# Designing an antibody Fv against Cas2

The target is the CRISPR-associated endonuclease Cas2 from Bacteroides: MSKKKKFYVVVYDIRADRSRDKVSKLLEKYGIRVNYSVFECLFTEKQLLSVQEKVDKIINKRCDAVIYYHICLDCYTKIIYQPRRIVSPKLVDVV

The starting binder is an antibody Fv: VH: DVQLQESGPSLVKPSQTLSLTCSVTGDSIDNLISSWIRKFPGNRLEYMGYVFGDILQYYNPSLKSRISITRDTSKNQYYLDLNSVTTEDTATYYCANLNQGYWGQGTLVTVSA VL: DIVLTQSPATLSVTPGNSVSLSCRASQSVYRLLHWYQQKSHESPRLLIKFAKYLESGIPSRFSGSGSGTDFTLSINSVETEDFGMYFCQQSDTRLTTFGGGTKLEIK

A model of the two together, with the target as the first chain:
């Protein structure tokens, strides 16, 4: 499995507070909250699979959703944040 | 168990750069969101910023022209550089991972002539 | 910036009595509000995450409640080891912010 971390935007819509808090706490190990429903995460392939397995056990599959958007290196530098004052011009530019 | 430990000078002159080191044991800094927080006299806490991996970084907008947070994975350390300090930068500086609740012991840095 | 206003600034209590500490946010932070304790000459210690969940190793006399803008930390039957500063912290935005603190002191 690749040891290289890749960038993901994780977006979730989880109805139950307890389930949402568990998923949020899990994602905090790998990423930074952007807002109530969005994390920016770095995962290795192994870490992503482990997170997906844990999320599957937490969510109610009838009404909950979690989406993992893989953002390539060339693409994440083009993410636009509005308003811009909340975030540096680009994540790459600040590293 | 993860442990964080600040080190660096306790006295810095105005207009100079304040430089601190956080030494991390118990986990790799590649797995930890590595942040700096300071507590001013009078107990006000201010989040300064973080670095995570090689890609994710954020600075408090009030500090962004003066602050740099960097890391060295081979030493398992991360660093704070705060340029052009004034006496208003006198504070106790903590390295921390807020998501997991890890804090260093804190180091007092006094800025005076 | 999200401003967190803690009240009272100082709270005097006799050990054995119960207290409640308030934190109010300038806008909703949902349940993304966390409580810390800081004793003299120590670093902050995380007590409660997501408004109500006790961290491992924290005594059950601590509890948290609230959502949106109004949050409460309660200490049932205060012990002498509980005296110190208490801070709230929000994590709803990329710029995390802290409250000004409540000093819990012996009456």
């Amino acid at each position: 499995m690749s040891k290289k971390k890749k960038f993901y935007v994780v977006v979730y819509d989880i109805r139950a507070d307890r389930s949402r808090d568990k998923v949020s706490k899990l994602l905090e190990k790998y990423g930074i909250r952007v807002n109530y429903s969005v994390f920016e995460c770095l995962f290795t392939e192994k870490q992503l699979l482990s997170v997906q397995e844990k999320v599957d056990k937490i969510i109610n599959k009838r009404c909950d959703a979690v989406i993992y958007y893989h953002i390539c290196l060339d693409c994440y530098t083009k993410i636009i944040y509005q308003p811009r004052r909340i975030v540096s011009p680009k994540l790459v530019d600040v590293v | 168990d993860v442990q964080l430990q600040e080190s660096g000078p306790s006295l810095v002159k105005p207009s100079q750069t304040l430089s601190l080191t956080c030494s991390v044991t118990g986990d790799s800094i590649d797995n930890l969101i590595s942040s700096w927080i300071r507590k001013f006299p009078g107990n006000r806490l201010e989040y300064m910023g973080y670095v995570f991996g090689d890609i994710l970084q954020y600075y408090n907008p009030s500090l962004k022209s003066r602050i740099s947070i960097t890391r060295d994975t081979s030493k398992n350390q991360y660093y704070l550089d705060l340029n052009s300090v004034t006496t208003e930068d006198t504070a106790t500086y903590y390295c921390a991972n807020l998501n997991q609740g890890y804090w260093g012991q804190g180091t007092l840095v006094t800025v005076s002539a | 910036d999200i401003v967190l206003t803690q009240s009272p600034a100082t709270l005097s209590v006799t050990p054995g009595n119960s207290v409640s500490l308030s934190c109010r946010a300038s806008q909703s932070v949902y349940r993304l509000l966390h409580w810390y304790q800081q004793k003299s000459h120590e670093s902050p210690r995380l007590l409660i995450k997501f408004a109500k969940y006790l961290e491992s190793g924290i005594p059950s006399r601590f509890s948290g409640s609230g959502s949106g803008t109004d949050f409460t930390l309660s200490i049932n039957s205060v012990e002498t080891e509980d005296f110190g500063m208490y801070f709230c912290q929000q994590s709803d935005t990329r710029l995390t912010t802290f409250g000004g603190g409540t000093k819990l002191e012996i009456k």

The site on Cas2 includes a charged helical face (D17, D21, K25, E28), strands carrying F7, I32, R33, E40 and L42, and nearby Y36 and Y76. It extends to the target's C-terminal tail, around I86, V87 and S88. Numbering runs sequentially along each chain and follows no antibody scheme.

All structures and binding outcomes here are computational predictions, and none has been measured. Each trial changes the template, meaning the best design so far, and is compared with it.

## Trial 1

Q: What happens with heavy-chain N31Y and light-chain Y53R together?

A: Computed binding goes down sharply, and the starting design remains the template. Heavy-chain N31 hydrogen-bonds to target K5, while light-chain Y53 lies against target D21 and hydrogen-bonds to it. Arginine might seem a natural partner for that aspartate, but the variant cannot be placed reliably on the target. Disturbing either hydrogen bond could matter, and the two effects cannot be separated.

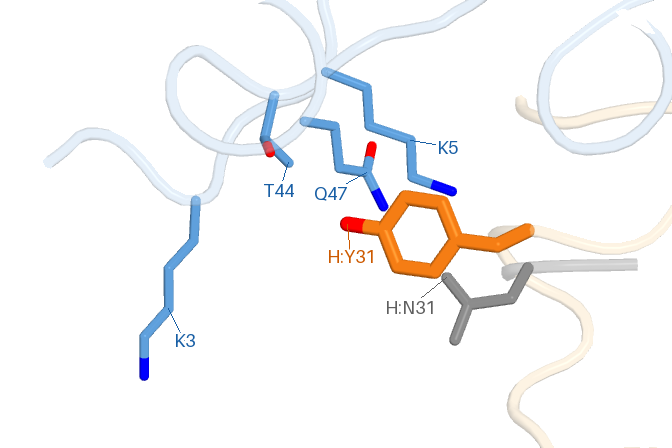
Heavy-chain N31Y is laid onto the template's pose, with the old side chain gray, the new one orange, and target K3, K5, T44 and Q47 blue. In every panel, a dashed line is a polar contact in that particular model; the description keeps to bonds found in a majority of the models.

## Trial 2

Q: How does light-chain R94K fare?

A: It brings computed binding down, so arginine stays. In the template, this CDR-L3 residue only brushes target I86, and the lysine variant has no dependable modelled position. So faint a contact does not explain the loss, though the result suggests that positive charge alone cannot replace arginine here.

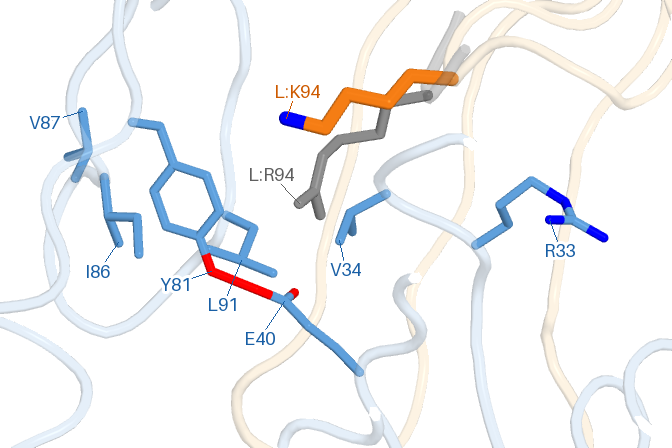
Light-chain R94K is shown with nearby target residues, including R33, E40, I86 and V87.

## Trial 3

Q: What does heavy-chain I55W do?

A: Computed binding falls steeply, and the change is dropped. The isoleucine, in CDR-H2, rests against target Y76. Tryptophan is also hydrophobic, but its large, rigid rings may not fit the same space. That remains an inference, because the variant's placement is uncertain.

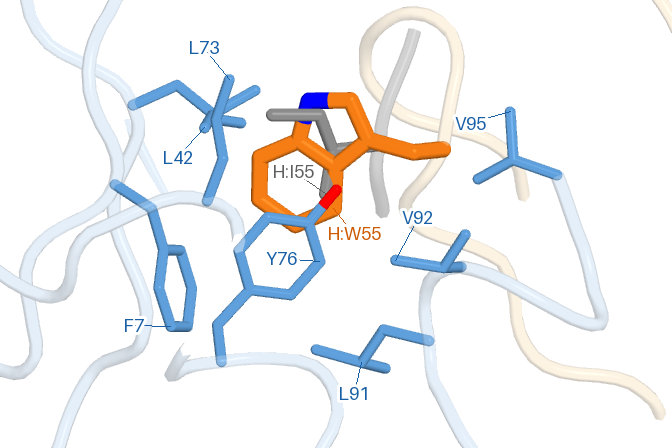
Heavy-chain I55W is overlaid on the template's pose near target F7, L42, L73 and Y76.

## Trial 4

Q: What follows from light-chain L95F?

A: Computed binding goes up, and this variant becomes the template. Leucine at this CDR-L3 position makes no consistent contact with Cas2, whereas phenylalanine just reaches target I86. The larger ring may offer the hydrophobic tail a surface or help support its own loop, but the light contact alone is a thin explanation.

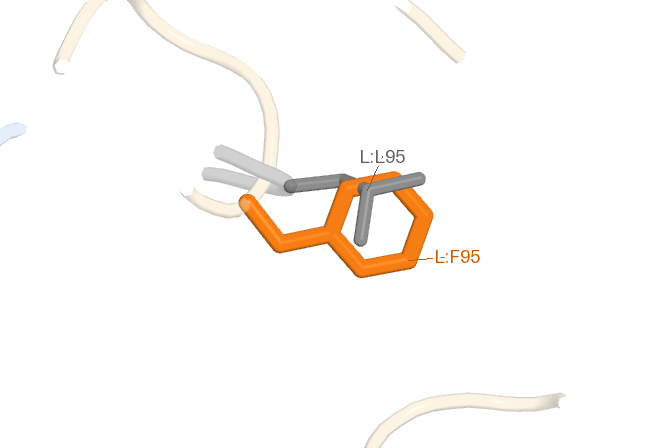
Light-chain L95F is shown with no target residue close enough to be drawn.

## Trial 5

Q: How do heavy-chain F52K and light-chain T93E work together?

A: They send computed binding far down, and neither is kept. Heavy-chain F52 sits against target Y30 and L42, while light-chain T93 has no regular partner on the target. The variant yields no trustworthy pose. Putting a charge where an aromatic ring covers hydrophobic surface is a plausible cost, although the new glutamate may also contribute.

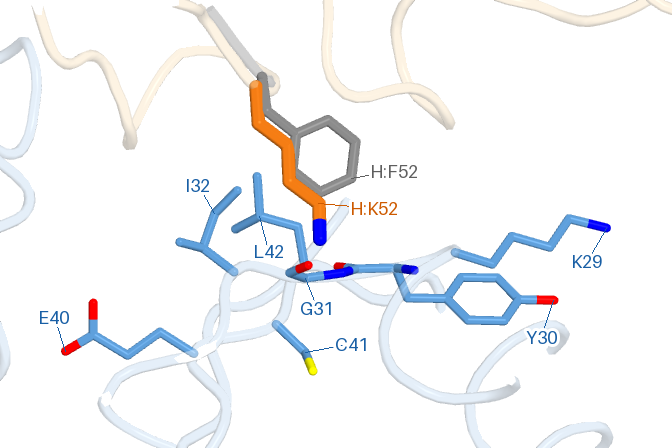
Heavy-chain F52K is placed on the template's pose beside target Y30, G31, I32 and L42.

## Trial 6

Q: What is the effect of light-chain T93N?

A: Computed binding stays about level, so the template keeps threonine. That residue has no steady contact with Cas2, and asparagine only grazes target R33 and V34. Exchanging these small polar side chains seems to matter little at the margin of the interface.

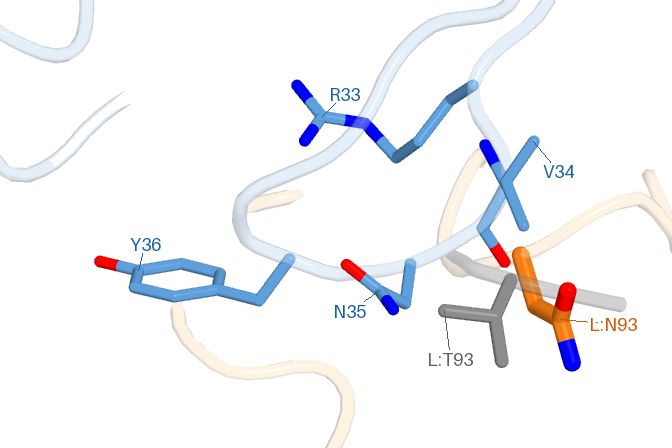
Light-chain T93N appears alongside target R33, V34, N35 and Y36.

## Trial 7

Q: What happens with light-chain Y30H and D92L together?

A: Computed binding rises, and both changes enter the template. Histidine in CDR-L1 lies against target Y36, as tyrosine does before the change. In CDR-L3, an aspartate that only skims target R33 and Y36 gives way to a leucine that settles against Y36. Elsewhere, light-chain R94 gains a salt bridge to target E40, and heavy-chain Q100 loses contact with target K29.

A nonpolar side chain probably suits the target's aromatic ring better than a carboxylate, which is costly to shield from water. Neither change is tested alone, however, so the credit belongs to the pair.

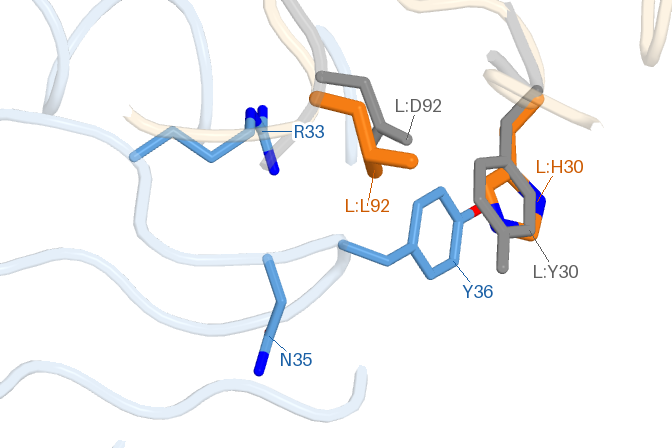
Light-chain D92L and Y30H are shown near target R33, N35 and Y36.

## Trial 8

Q: What comes of heavy-chain Q57I with Y58G?

A: Computed binding goes up, and the template takes both CDR-H2 changes. Glutamine makes only glancing contact with target V87, S88 and K90. Isoleucine rests against target S88, and their backbones form a hydrogen bond. The tyrosine has no consistent target contact, while its glycine replacement lightly meets target I86 and V87. Light-chain F95 also closes against target I86.

Isoleucine favors an extended backbone, and glycine frees space, so together they may let the target's tail lie along the loop. Their separate contributions are unknown.

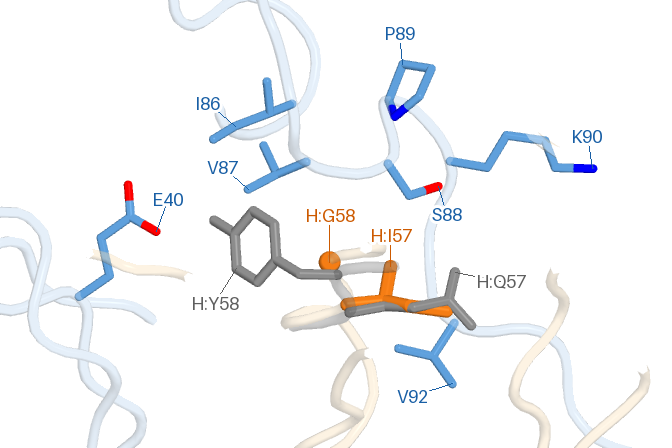
Heavy-chain Q57I and Y58G appear with target residues including I86, V87, S88 and K90.

## Trial 9

Q: How does heavy-chain I33P with light-chain T93N fare?

A: Computed binding is essentially unchanged, and the template stands. Proline reduces the CDR-H1 isoleucine's packing with target G31 and I32 to faint contacts. The asparagine brushes target R33 and V34, where threonine brushes only R33. Meanwhile, heavy-chain N99 gains a hydrogen bond to the backbone of target G31, and light-chain R94 gains a backbone hydrogen bond with target R33 and contact with V34. These gains may offset the lost packing.

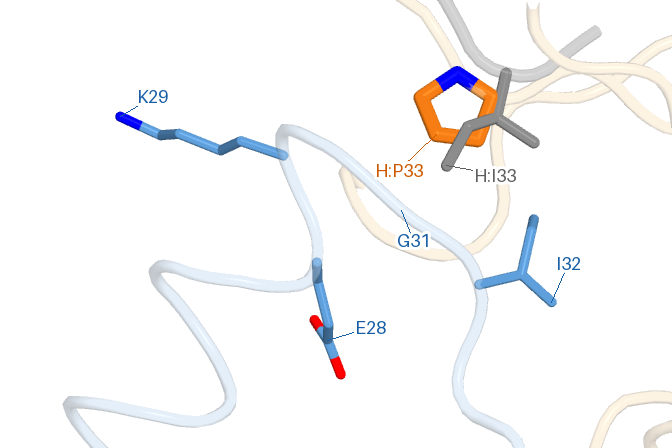
Heavy-chain I33P is shown beside target E28, K29, G31 and I32.

## Trial 10

Q: What does heavy-chain N99Q do?

A: It leaves computed binding about where it is and is not adopted. The CDR-H3 asparagine touches target E28 and hydrogen-bonds to its backbone. Glutamine, longer by a methylene group, keeps the packing but loses the bond, which suggests that this bond contributes little overall.

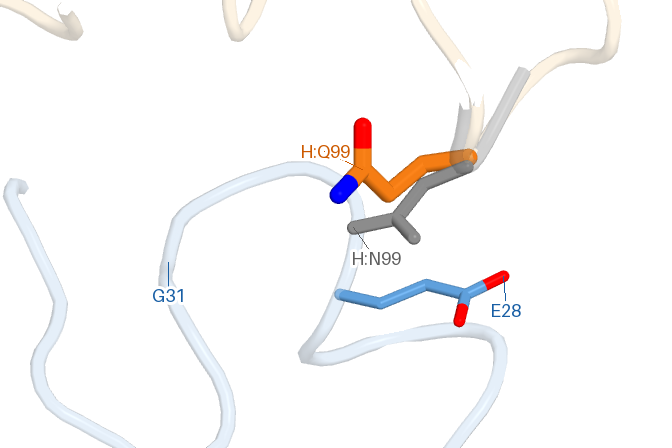
Heavy-chain N99Q is drawn with target E28 and G31.

## Trial 11

Q: What if heavy-chain N99Q and light-chain T93N are combined?

A: Computed binding holds roughly steady, and neither is carried forward. The glutamine again contacts target E28 without the hydrogen bond, and the asparagine adds a slight touch of target V34 to that of R33. Light-chain R94 gains a backbone hydrogen bond with target R33, but the combination shows no clear advantage.

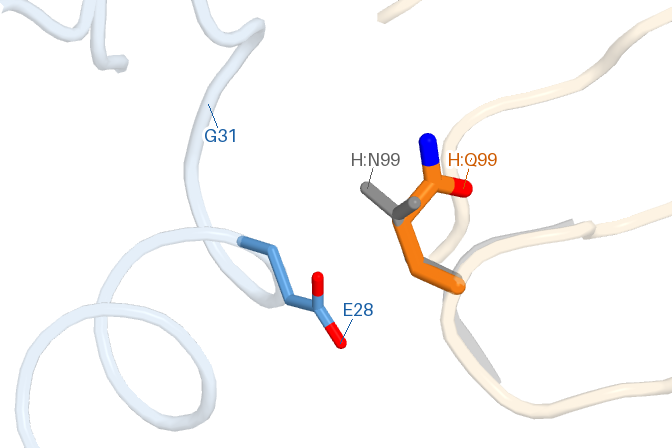
The heavy-chain N99Q change of this pair appears near target E28 and G31.

## Trial 12

Q: What follows from heavy-chain G53L with light-chain T93N?

A: Computed binding goes down, so the template stays. Glycine scarcely reaches target L42, whereas leucine presses against target K5 and L42. However, nearby heavy-chain I55 loses its contact with target F7 and its backbone hydrogen bond to target Y76. The light-chain asparagine again grazes target R33 and V34, and the neighboring backbone bond to R33 returns.

Since light-chain T93N is neutral elsewhere, leucine is the likelier cause. Its bulk may push CDR-H2 out of a favorable shape.

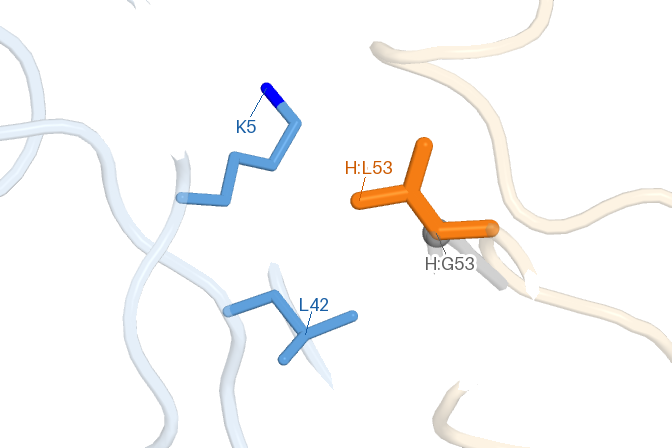
Heavy-chain G53L is shown next to target K5 and L42.

## Trial 13

Q: What does light-chain T93N do alone on the present template?

A: Computed binding hardly moves, and threonine remains. Asparagine extends a faint contact with target R33 to V34, and light-chain R94 again forms its backbone bond with target R33. An added hydrogen bond thus need not improve the prediction. This result also points to heavy-chain G53L as the source of the preceding loss.

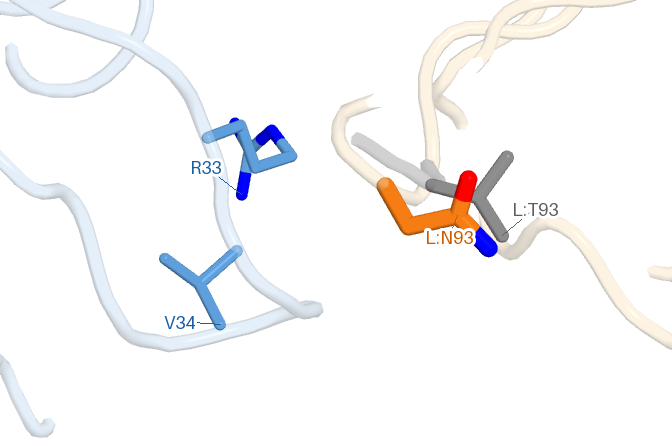
Light-chain T93N is drawn beside target R33 and V34.

## Trial 14

Q: How do heavy-chain I55V and light-chain R94H work together?

A: Computed binding drops, and both are set aside. The isoleucine nestles among target F7, L42, L73, Y76 and L91, with a backbone hydrogen bond to Y76. The smaller valine retains only the packing with L42 and Y76.

Histidine keeps the arginine's contacts with target I86 and V87 and adds target I32 and a backbone bond with R33, but loses the salt bridge to E40. Heavy-chain L56 also picks up target I32. A less well filled hydrophobic patch, the missing salt bridge, or both could account for the decline.

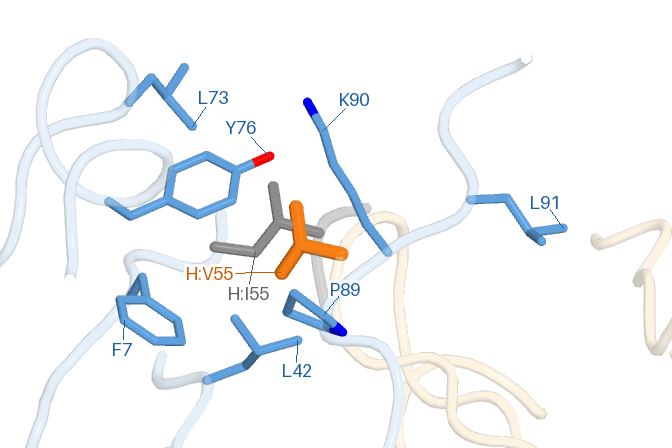
Heavy-chain I55V appears among target F7, L42, L73, Y76 and L91.

## Trial 15

Q: What is the effect of heavy-chain L56F?

A: Computed binding goes down sharply, and leucine stays. Leucine lies against target F7 and L42, and phenylalanine additionally reaches target I32, E40 and C41. Yet heavy-chain I55 loses its backbone bond to target Y76, and light-chain R94 and F95 lose their packing with target V87 and I86, respectively. Light-chain R94 also ends up near the similarly charged target R85. The ring appears to win its own contacts by disrupting those around it.

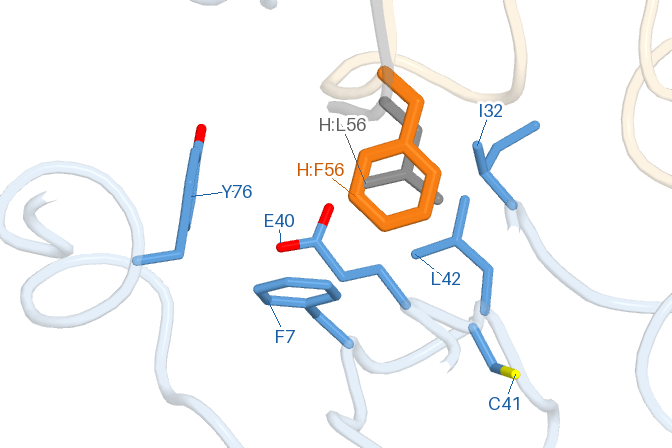
Heavy-chain L56F is shown with target F7, I32, E40, C41, L42 and Y76.

## Trial 16

Q: What comes of heavy-chain L56D with light-chain E55D?

A: The fall in computed binding is large, and the template is retained. The heavy-chain aspartate gives up leucine's contacts with target F7 and L42 and puts a negative charge near target E40. The shortened light-chain side chain loses a marginal contact with target K25. The binder shifts, and light-chain R31 loses its salt bridge to target D17. Lost hydrophobic packing and charge repulsion are likely causes, though neither change is isolated.

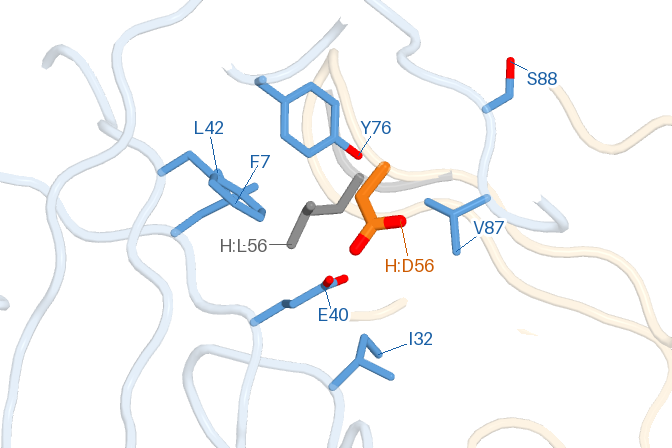
Heavy-chain L56D is drawn near target residues including F7, I32, E40 and L42.

## Trial 17

Q: What happens with heavy-chain L56Y and light-chain R94V together?

A: Computed binding goes far down, so neither is kept. Tyrosine retains leucine's contact with target F7, trades L42 for I32 and V92, and hydrogen-bonds to E40. Valine meets target I32 in place of arginine's salt bridge to E40 and contacts with I86 and V87.

As the binder moves, heavy-chain N31 gains a hydrogen bond to target Q47, and heavy-chain F52 reaches target I32. Lost are the packing of heavy-chain I33 with target G31, the backbone bond of heavy-chain I55 to target Y76, and the packing of light-chain L92 with target Y36. An aromatic ring may again be too bulky, but removing the arginine could also hurt.

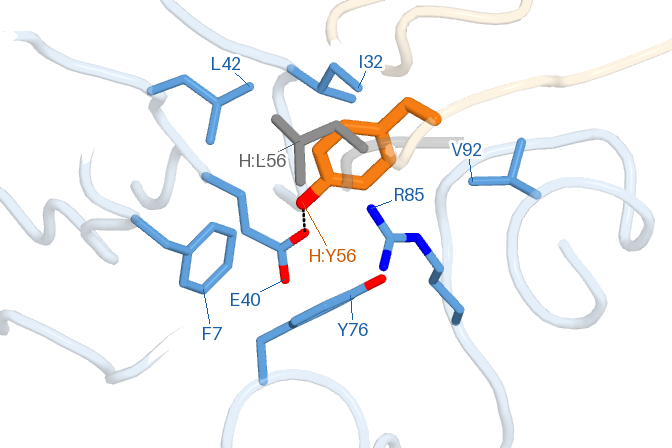
Heavy-chain L56Y appears with target F7, I32, E40, L42 and V92.

## Trial 18

Q: How does heavy-chain D30N with Y59F fare?

A: Computed binding is about the same, and the template stands. Aspartate and asparagine both hydrogen-bond to target K5 through their backbone, so side-chain charge seems unimportant to that contact. Tyrosine and phenylalanine both just skim target I86. A new contact between heavy-chain D54 and target V94 brings no evident benefit.

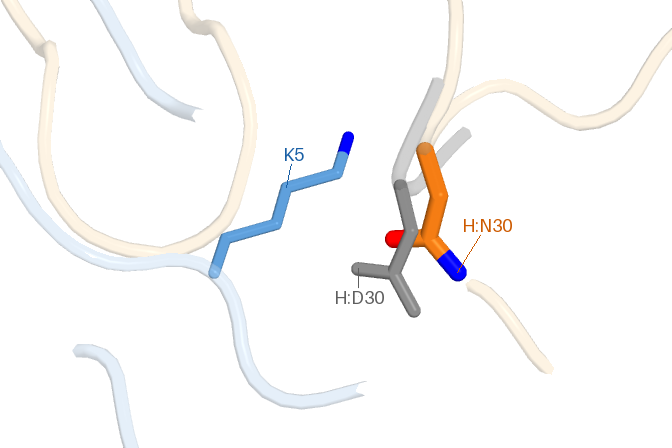
Heavy-chain D30N is shown beside target K5.

## The overall best design

The best design is the template from trial 8: VH: DVQLQESGPSLVKPSQTLSLTCSVTGDSIDNLISSWIRKFPGNRLEYMGYVFGDILIGYNPSLKSRISITRDTSKNQYYLDLNSVTTEDTATYYCANLNQGYWGQGTLVTVSA VL: DIVLTQSPATLSVTPGNSVSLSCRASQSVHRLLHWYQQKSHESPRLLIKFAKYLESGIPSRFSGSGSGTDFTLSINSVETEDFGMYFCQQSLTRFTTFGGGTKLEIK

It carries heavy-chain Q57I and Y58G and light-chain Y30H, D92L and L95F. Its computed binding is far above that of the starting design, and its interface is predicted with confidence.

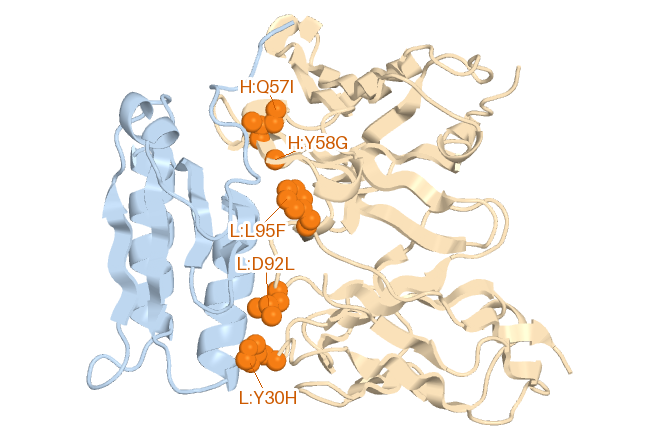
The whole final complex shows the target in pale blue, the binder in pale orange, and side chains that differ from the start as orange spheres.

## What this target wants from a binder

The predictions favor a closely fitted hydrophobic CDR-H2. Heavy-chain F52, I55 and L56 cover the patch around target F7, Y30, L42 and Y76, with an aromatic ring at the first position and medium-sized aliphatic side chains at the others. Heavy-chain I57 and G58, favored as a pair, meet the target's tail alongside aromatic light-chain F95. Light-chain H30 and L92, also favored as a pair, lie against target Y36.

Polar partners meet the target's acidic residues. Arginine is preferred at light-chain position 94, where it bridges to target E40 and touches the tail. On the helix, light-chain R31 pairs with target D17 and D21, light-chain Y53 with target D21, and light-chain K49 with target E28, although no trial isolates these helix contacts.

The predictions argue against extra bulk at heavy-chain positions 53, 55 and 56 and, on the evidence of paired changes, against charge at heavy-chain positions 52 and 56. Conservative changes at heavy-chain positions 30, 59 and 99 and light-chain position 93 make little difference. Above all, they favor preserving the fit of CDR-H2 and the target's tail over adding contacts at any single residue.